# Tuning a nanobody against an ABC transporter ATPase

The target is a Flammeovirgaceae protein annotated as an ABC transporter ATPase, possibly just one domain of it.

Target sequence: MYTNFSELPSNSRVWIYQAARVLTEEEIKKVEDWLTYFISTWQSHGSNLCGSFQILYRRFIVLGVDTTNNLPSGCSIDSSVAALKEIENGLGVSLFERTQIPFLEEGGKVTTVNLSEIKQKVESGVINPQSLTFNNLIDTKEKLDNEWLTCAGDTWLSRYFKKSVA

Starting nanobody: DVQLVESGGGSVQAGGSLRLSCAASGRTDSIRDMAWFRQAPGKEREFVVAIDLSSGSTSYADSVKGRFTISVDNAKDTVYLQMNSLKPEDTAVYYCAAPGKFKSFLSSSLYWGLGTQVTVSS

The two are predicted to dock like this:
Amino acid sequence: MYTNFSELPSNSRVWIYQAARVLTEEEIKKVEDWLTYFISTWQSHGSNLCGSFQILYRRFIVLGVDTTNNLPSGCSIDSSVAALKEIENGLGVSLFERTQIPFLEEGGKVTTVNLSEIKQKVESGVINPQSLTFNNLIDTKEKLDNEWLTCAGDTWLSRYFKKSVA
Amino acid sequence: DVQLVESGGGSVQAGGSLRLSCAASGRTDSIRDMAWFRQAPGKEREFVVAIDLSSGSTSYADSVKGRFTISVDNAKDTVYLQMNSLKPEDTAVYYCAAPGKFKSFLSSSLYWGLGTQVTVSS
Repeated sequence: MYTNFSELPSNSRVWIYQAARVLTEEEIKKVEDWLTYFISTWQSHGSNLCGSFQILYRRFIVLGVDTTNNLPSGCSIDSSVAALKEIENGLGVSLFERTQIPFLEEGGKVTTVNLSEIKQKVESGVINPQSLTFNNLIDTKEKLDNEWLTCAGDTWLSRYFKKSVA
Repeated sequence: DVQLVESGGGSVQAGGSLRLSCAASGRTDSIRDMAWFRQAPGKEREFVVAIDLSSGSTSYADSVKGRFTISVDNAKDTVYLQMNSLKPEDTAVYYCAAPGKFKSFLSSSLYWGLGTQVTVSS
């Protein structure tokens, strides 16, 4: 059962998938139509799940499920991954990208830095502890609102910054 | 390619019934599911119901549950929508679709039928 994302409760379960590139407006429209259909038919234990999606910064696909009346099962999660893999195949884009680290620039643009280049970008000062990045591992709508966008110094990236001796 | 042809639309008074048909032709062996959508004037197209053709599993929009029933004629690759207890808010163009896979959404001209008008007068 599909609903507007804004109508999901704050404790709704979420998953965040990062595309390897920015999606075009045309591609986004097709993905939106597909995910609306998928979620409209999405079930757990023979009952409808109440869910939604968002596409943020033309790059992040967020799935959400209201867990109040029906919980996603392992099979429900597997079907959602299969639905995303169909998008990958249709657009020729990875949605399970793990090597392109996203940053929010001034002006609201998301850029990425390859994991292999992070050290160089830190040494040059391009990336610093105050750089805004995204924690794609958050798991609730409340955390999406409050913890998804965060400072690099508060993430695993802190390992690249000079540590203060305590 | 798959071609979808809707029929059975018309005008009916509130509380009445209609039965829509969707006939699939062409490469129908690749169809995994069939669905009905509708679009009222000035509104976005909305999901109505879908059926998985292999399992018979169905999913209904909450607004039509208990009033609409989807069924399949296995011999003819035809899907039916029985619409009972019709309300004025059910007035829309009803579209048949074979969504199945994401790449079907990429080919919008092959994805949707032309639609059939349903009008429910108060």

Residues are numbered sequentially along each chain, without an antibody numbering scheme. All structures and binding changes here are computed predictions, not measurements.

The starting design sits against a largely helical surface. Binder D33, F37, F47, A50, P99 and F105 gather around target Y37. In CDR3, F102 lies among target K30, V31, W34, E86, I87, G90 and L91, while R32 in CDR1 forms a salt bridge with target E86. Each trial mutates the parent sequence, meaning the best design so far, and is compared with it.

## 1. S107D

Problem: Is the S107D variant, altered in CDR3, predicted to hold the target more tightly?

Solution: Seemingly not; its modelled grip loosens greatly. Binder S107 has no consistent target contact, yet with aspartate the complex cannot be placed reliably. The added charge may disturb the loop, but the contacts offer no explanation. The parent sequence stays.

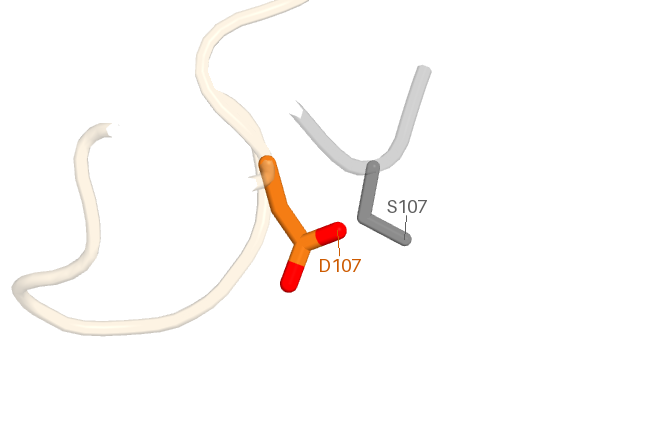
S107D, with no target residue near enough to draw; close-ups show old side chains in gray, new ones in orange and target residues in blue. The close-ups each come from a single predicted structure, whose polar contacts are dashed; a bond that most other predictions lack is treated as absent in the text.

## 2. S59T

Problem: If S59T were made in CDR2, would you expect a stronger or weaker binder?

Solution: Stronger, by prediction. Both serine and threonine rest against target T41. Threonine keeps the hydroxyl and adds a methyl group, which probably makes this contact snugger. S59T joins the parent sequence.

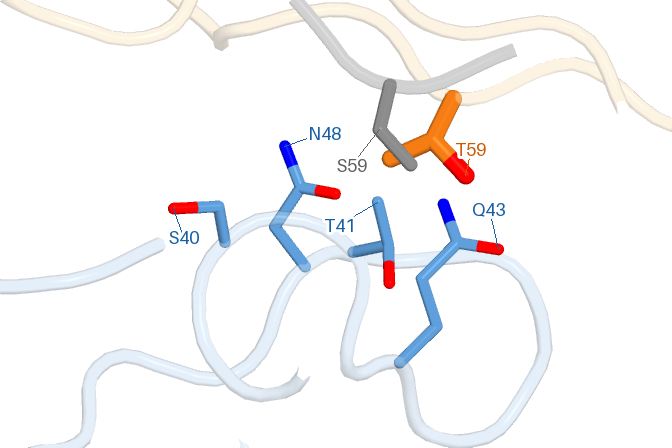
S59T beside target S40, T41, Q43 and N48.

## 3. G100P

Problem: Does G100P, in CDR3, leave predicted binding intact?

Solution: No, it severely impairs it. The binder's glycine only grazes target W34, and the proline variant has no dependable placement. Glycine permits backbone angles that proline forbids, so the loop's shape may be at stake. The mutation is dropped.

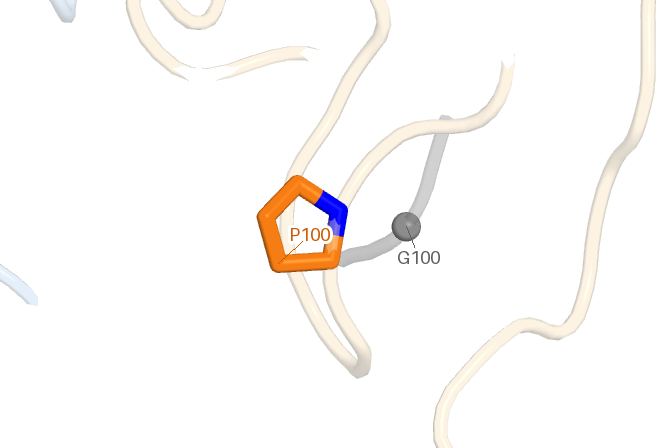
G100P laid onto the parent's pose, with no target residue in drawing range.

## 4. D33A and K103G

Problem: Do D33A in CDR1 and K103G in CDR3 strengthen or weaken the modelled complex?

Solution: They weaken it greatly. Binder D33 lies against target Y37 and hydrogen-bonds to it, whereas alanine hardly reaches it. Binder K103 brushes target N89 and G90, and glycine brushes only G90. The lost hydrogen bond is a plausible cause, though the two effects cannot be separated. Neither mutation is kept.

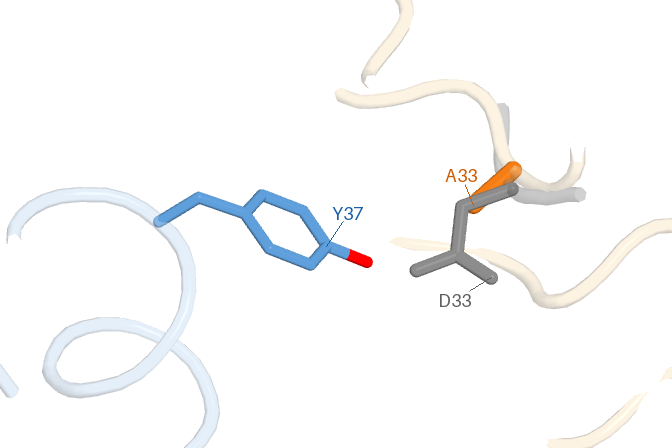
D33A beside target Y37.

## 5. K103S

Problem: Is the K103S variant expected to hold the target more tightly?

Solution: Seemingly yes. Lysine's faint contact with target N89 and G90 gives way to a hydrogen bond from the serine's backbone to target K30. Removing a positive charge may help this loop settle near that target lysine. K103S is carried forward.

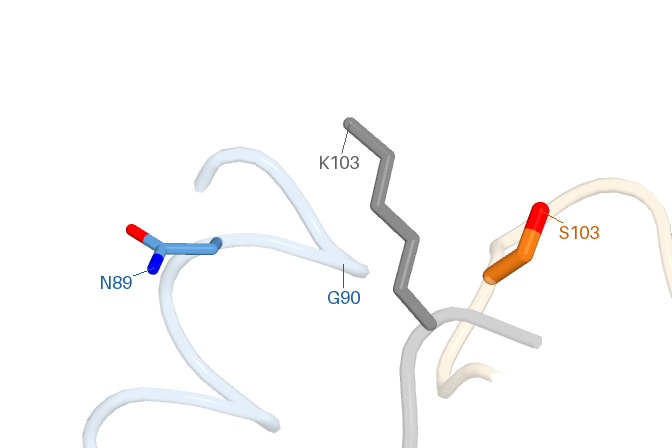
K103S near target N89 and G90.

## 6. F102V and L110W

Problem: With F102V and L110W in CDR3, would you predict a stronger or weaker binder?

Solution: Much weaker, in the model. Binder F102 nestles among target K30, V31, W34, I87, G90 and L91, but valine meets only E86. Tryptophan at 110 touches target D33 and Y37, as leucine does. The nanobody shifts, losing backbone hydrogen bonds from S103 and L106 to target K30, and F47's contact with target M1. The vacated pocket is the likelier culprit, although the tryptophan may contribute. Both mutations are discarded.

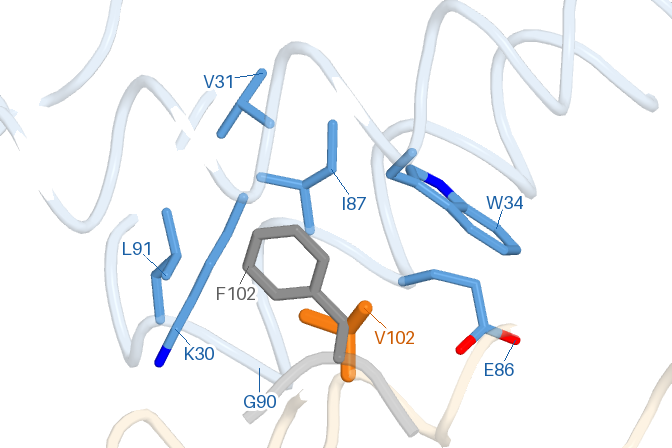
F102V with target K30, V31, W34, E86, I87, G90 and L91.

## 7. A35L and L110F

Problem: Do A35L in CDR1 and L110F in CDR3 leave computed binding intact?

Solution: No, they impair it badly. Binder A35 sits against target Y37, while leucine merely skims target Y2 and S40. Phenylalanine at 110 keeps target D33 and Y37 and adds T36. However, the nanobody moves, separating binder F37, F47 and T59 from target Y37, M1 and T41, respectively. Extra bulk around Y37 may crowd the interface, but neither mutation can be blamed individually. The parent sequence stands.

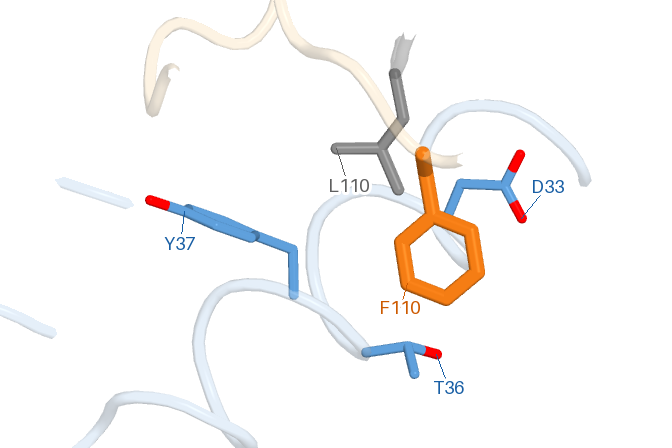
L110F against target D33, T36 and Y37.

## 8. P99V and S109A

Problem: Do P99V and S109A, both in CDR3, strengthen or weaken the predicted complex?

Solution: They strengthen it. Valine keeps proline's contact with target Y37 and adds W34. Alanine gives up serine's hydrogen bond to the target K30 backbone, but stays against W34 and also reaches target D33.

Elsewhere, binder A50 gains contact with target Y37, and the F102 backbone bonds to target K30 and E86. Backbone hydrogen bonds from binder S103 to target K30 and from S104 to target G90 disappear. Compact nonpolar side chains seem to suit this aromatic patch, though the credit belongs to the pair. Both enter the parent sequence.

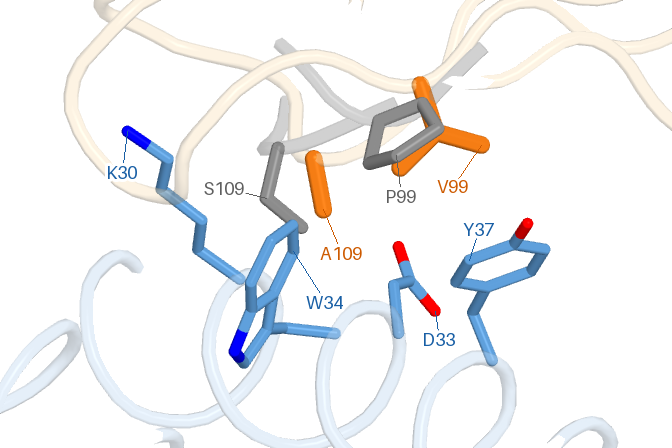
P99V and S109A with target K30, D33, W34 and Y37.

## 9. D52R and G100P

Problem: With D52R in CDR2 and G100P in CDR3, is the modelled hold any tighter?

Solution: Seemingly not; the predicted grip loosens. Binder position 52 has no lasting target contact either way, and proline grazes target W34 much as glycine does. The changes lie elsewhere: binder F102 and F105 lose their backbone hydrogen bonds to target K30, and F47 leaves target M1. Binder K101 gains contact with target E86, and S104 bonds to target K30 and G90. This suggests a less favorable loop arrangement, with the arginine's role unresolved. Neither mutation is retained.

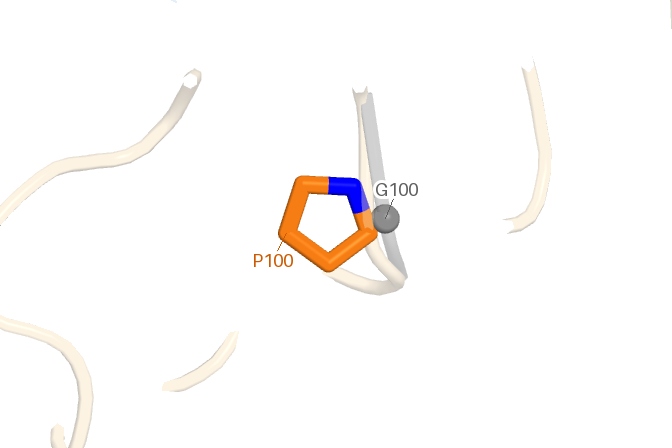
G100P, with no target residue close enough to show.

## 10. R32Y

Problem: If R32Y were made in CDR1, would you expect a stronger or weaker binder?

Solution: Far weaker, as predicted. Binder R32 leans on target W34 and pairs its charge with target E86. Neutral tyrosine cannot make that salt bridge and keeps neither contact. Binder F102 and F105 also lose their backbone bonds to target K30, and A109 leaves target D33. Arginine stays.

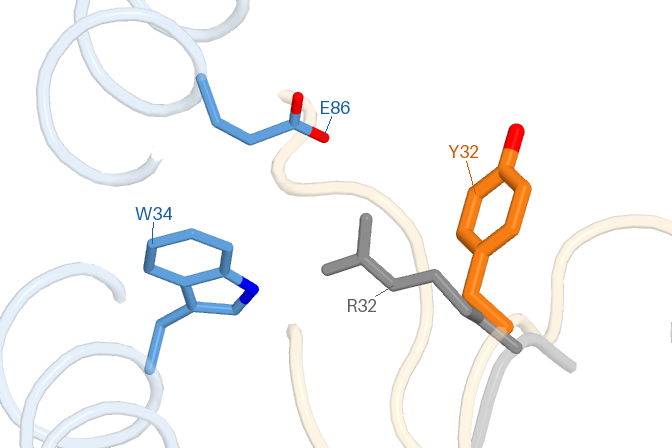
R32Y beside target W34 and E86.

## 11. F105P

Problem: Does F105P, in CDR3, leave expected binding intact?

Solution: No, it impairs it. The backbone of binder F105 hydrogen-bonds to target K30, while proline makes no persistent contact. Binder L106 loses its own backbone bond to K30, and L110 parts from target D33. Proline's rigid ring may bend this stretch out of position. The mutation is set aside.

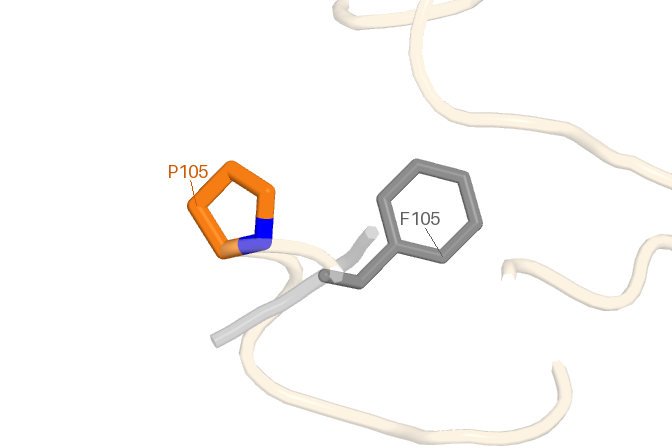
F105P, with no target residue within drawing distance.

## 12. G100P and S107D

Problem: Do G100P and S107D together strengthen or weaken the computed complex?

Solution: They weaken it sharply. Binder position 100 loses its light touch on target W34, and position 107 goes from brushing target E26 to brushing K30. Binder F105 settles against target K30 and W34, but F102 loses its backbone bonds to target K30 and E86, and L110 leaves target D33. Each mutation also fares poorly alone in an earlier parent, so both may disturb CDR3. Neither is adopted.

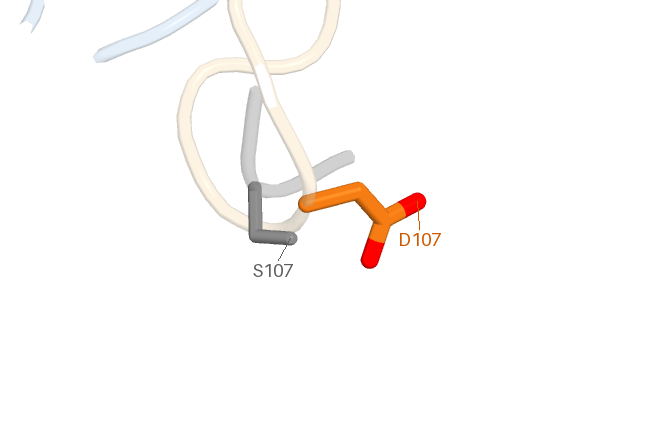
S107D with the parent laid onto the variant's pose and no target residue near enough to draw.

## 13. R32A

Problem: Is the R32A variant predicted to hold the target more tightly?

Solution: Seemingly not; its modelled grip slackens. Alanine loses arginine's contacts with target W34 and E86, despite a new backbone hydrogen bond from binder G100 to W34. Since both a small and an aromatic replacement fall short, arginine's reach and charge probably matter. The parent sequence is unchanged.

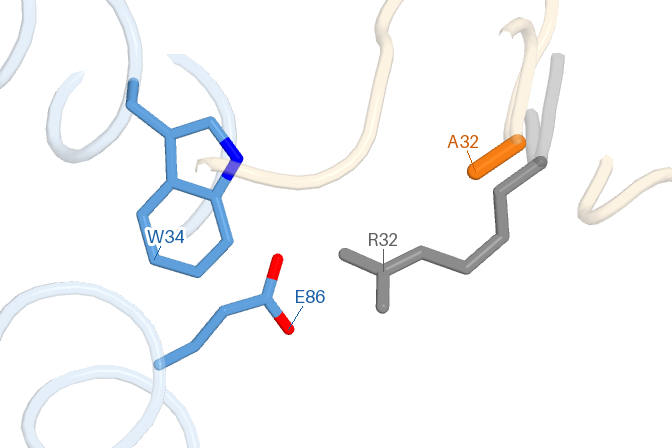
R32A near target W34 and E86.

## 14. F102L

Problem: With F102L, would you predict a stronger or weaker binder?

Solution: Much weaker, by prediction. Phenylalanine fills the pocket around target V31, W34, I87 and L91, with backbone bonds to target K30 and E86. Leucine retains only a glancing contact with E86. Binder F105's bond to target K30 and A109's contact with target D33 also vanish. Hydrophobicity alone seems insufficient, pointing to the ring's size and flat shape. F102 stays.

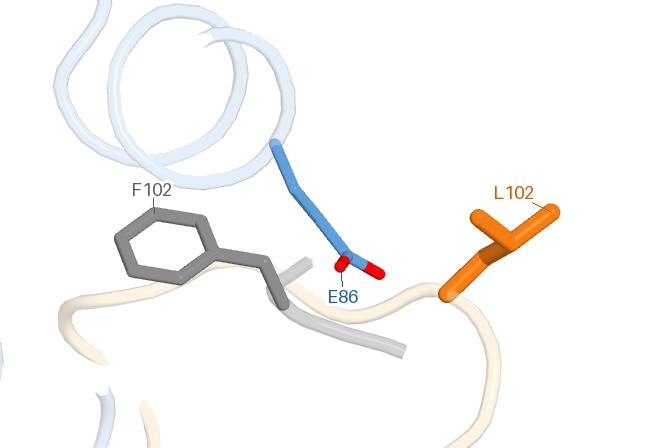
F102L beside target E86, with the parent laid onto the variant's pose.

## 15. D33E

Problem: Does D33E, in CDR1, leave predicted binding intact?

Solution: No, it impairs it greatly. Glutamate still hydrogen-bonds to target Y37 but no longer lies snugly against it. The nanobody shifts, and binder F47, A50 and T59 lose target M1, Y37 and T41, respectively. The charge is unchanged, so the extra methylene probably spoils the spacing. Aspartate is kept.

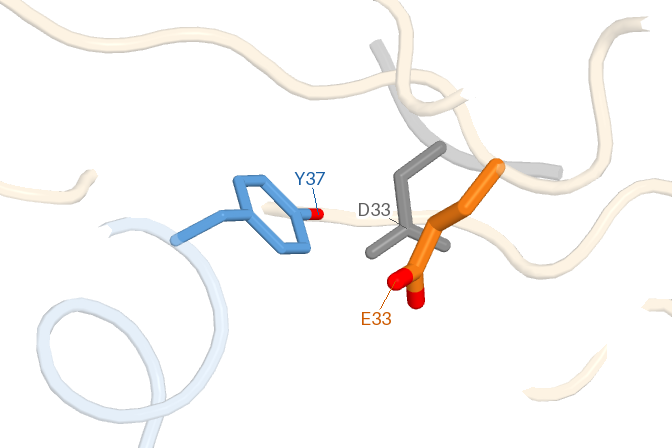
D33E beside target Y37.

## The best design

The design from trial 8 is the best overall, carrying S59T, P99V, K103S and S109A. Its interface is confidently modelled, and its predicted binding is far better than the starting design's.

Final sequence: DVQLVESGGGSVQAGGSLRLSCAASGRTDSIRDMAWFRQAPGKEREFVVAIDLSSGSTTYADSVKGRFTISVDNAKDTVYLQMNSLKPEDTAVYYCAAVGKFSSFLSSALYWGLGTQVTVSS

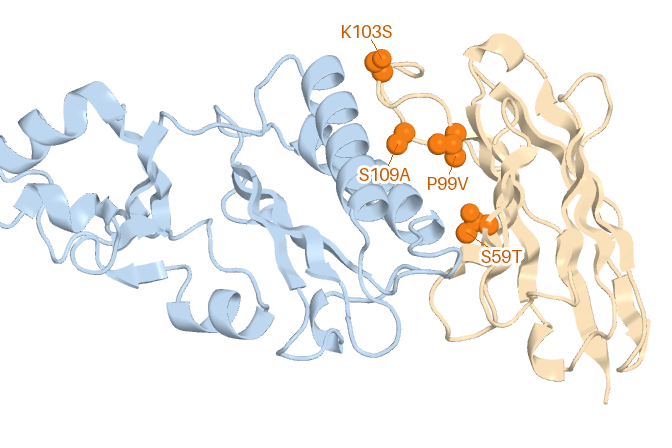
The whole final complex, with the target pale blue, the binder pale orange and side chains that differ from the start as orange spheres.

## What this target wants

The predictions favor three anchors on the binder: an aromatic F102 in the pocket lined by target V31, W34, I87 and L91; a long, positive R32 reaching target E86; and a short, acidic D33 hydrogen-bonding to target Y37.

Around these, they favor modest nonpolar side chains, with binder V99, A109 and L110 covering target D33, W34 and Y37. Threonine suits binder position 59 beside target T41, and serine suits 103. The favored CDR3 shape presents backbone groups at 102, 105 and 106 to target K30.

The predictions argue against replacing the anchors, even conservatively, and against proline at binder 100 or 105 and aspartate at 107. Added bulk at binder 35 and 110 also looks risky, although it appears only in paired mutations.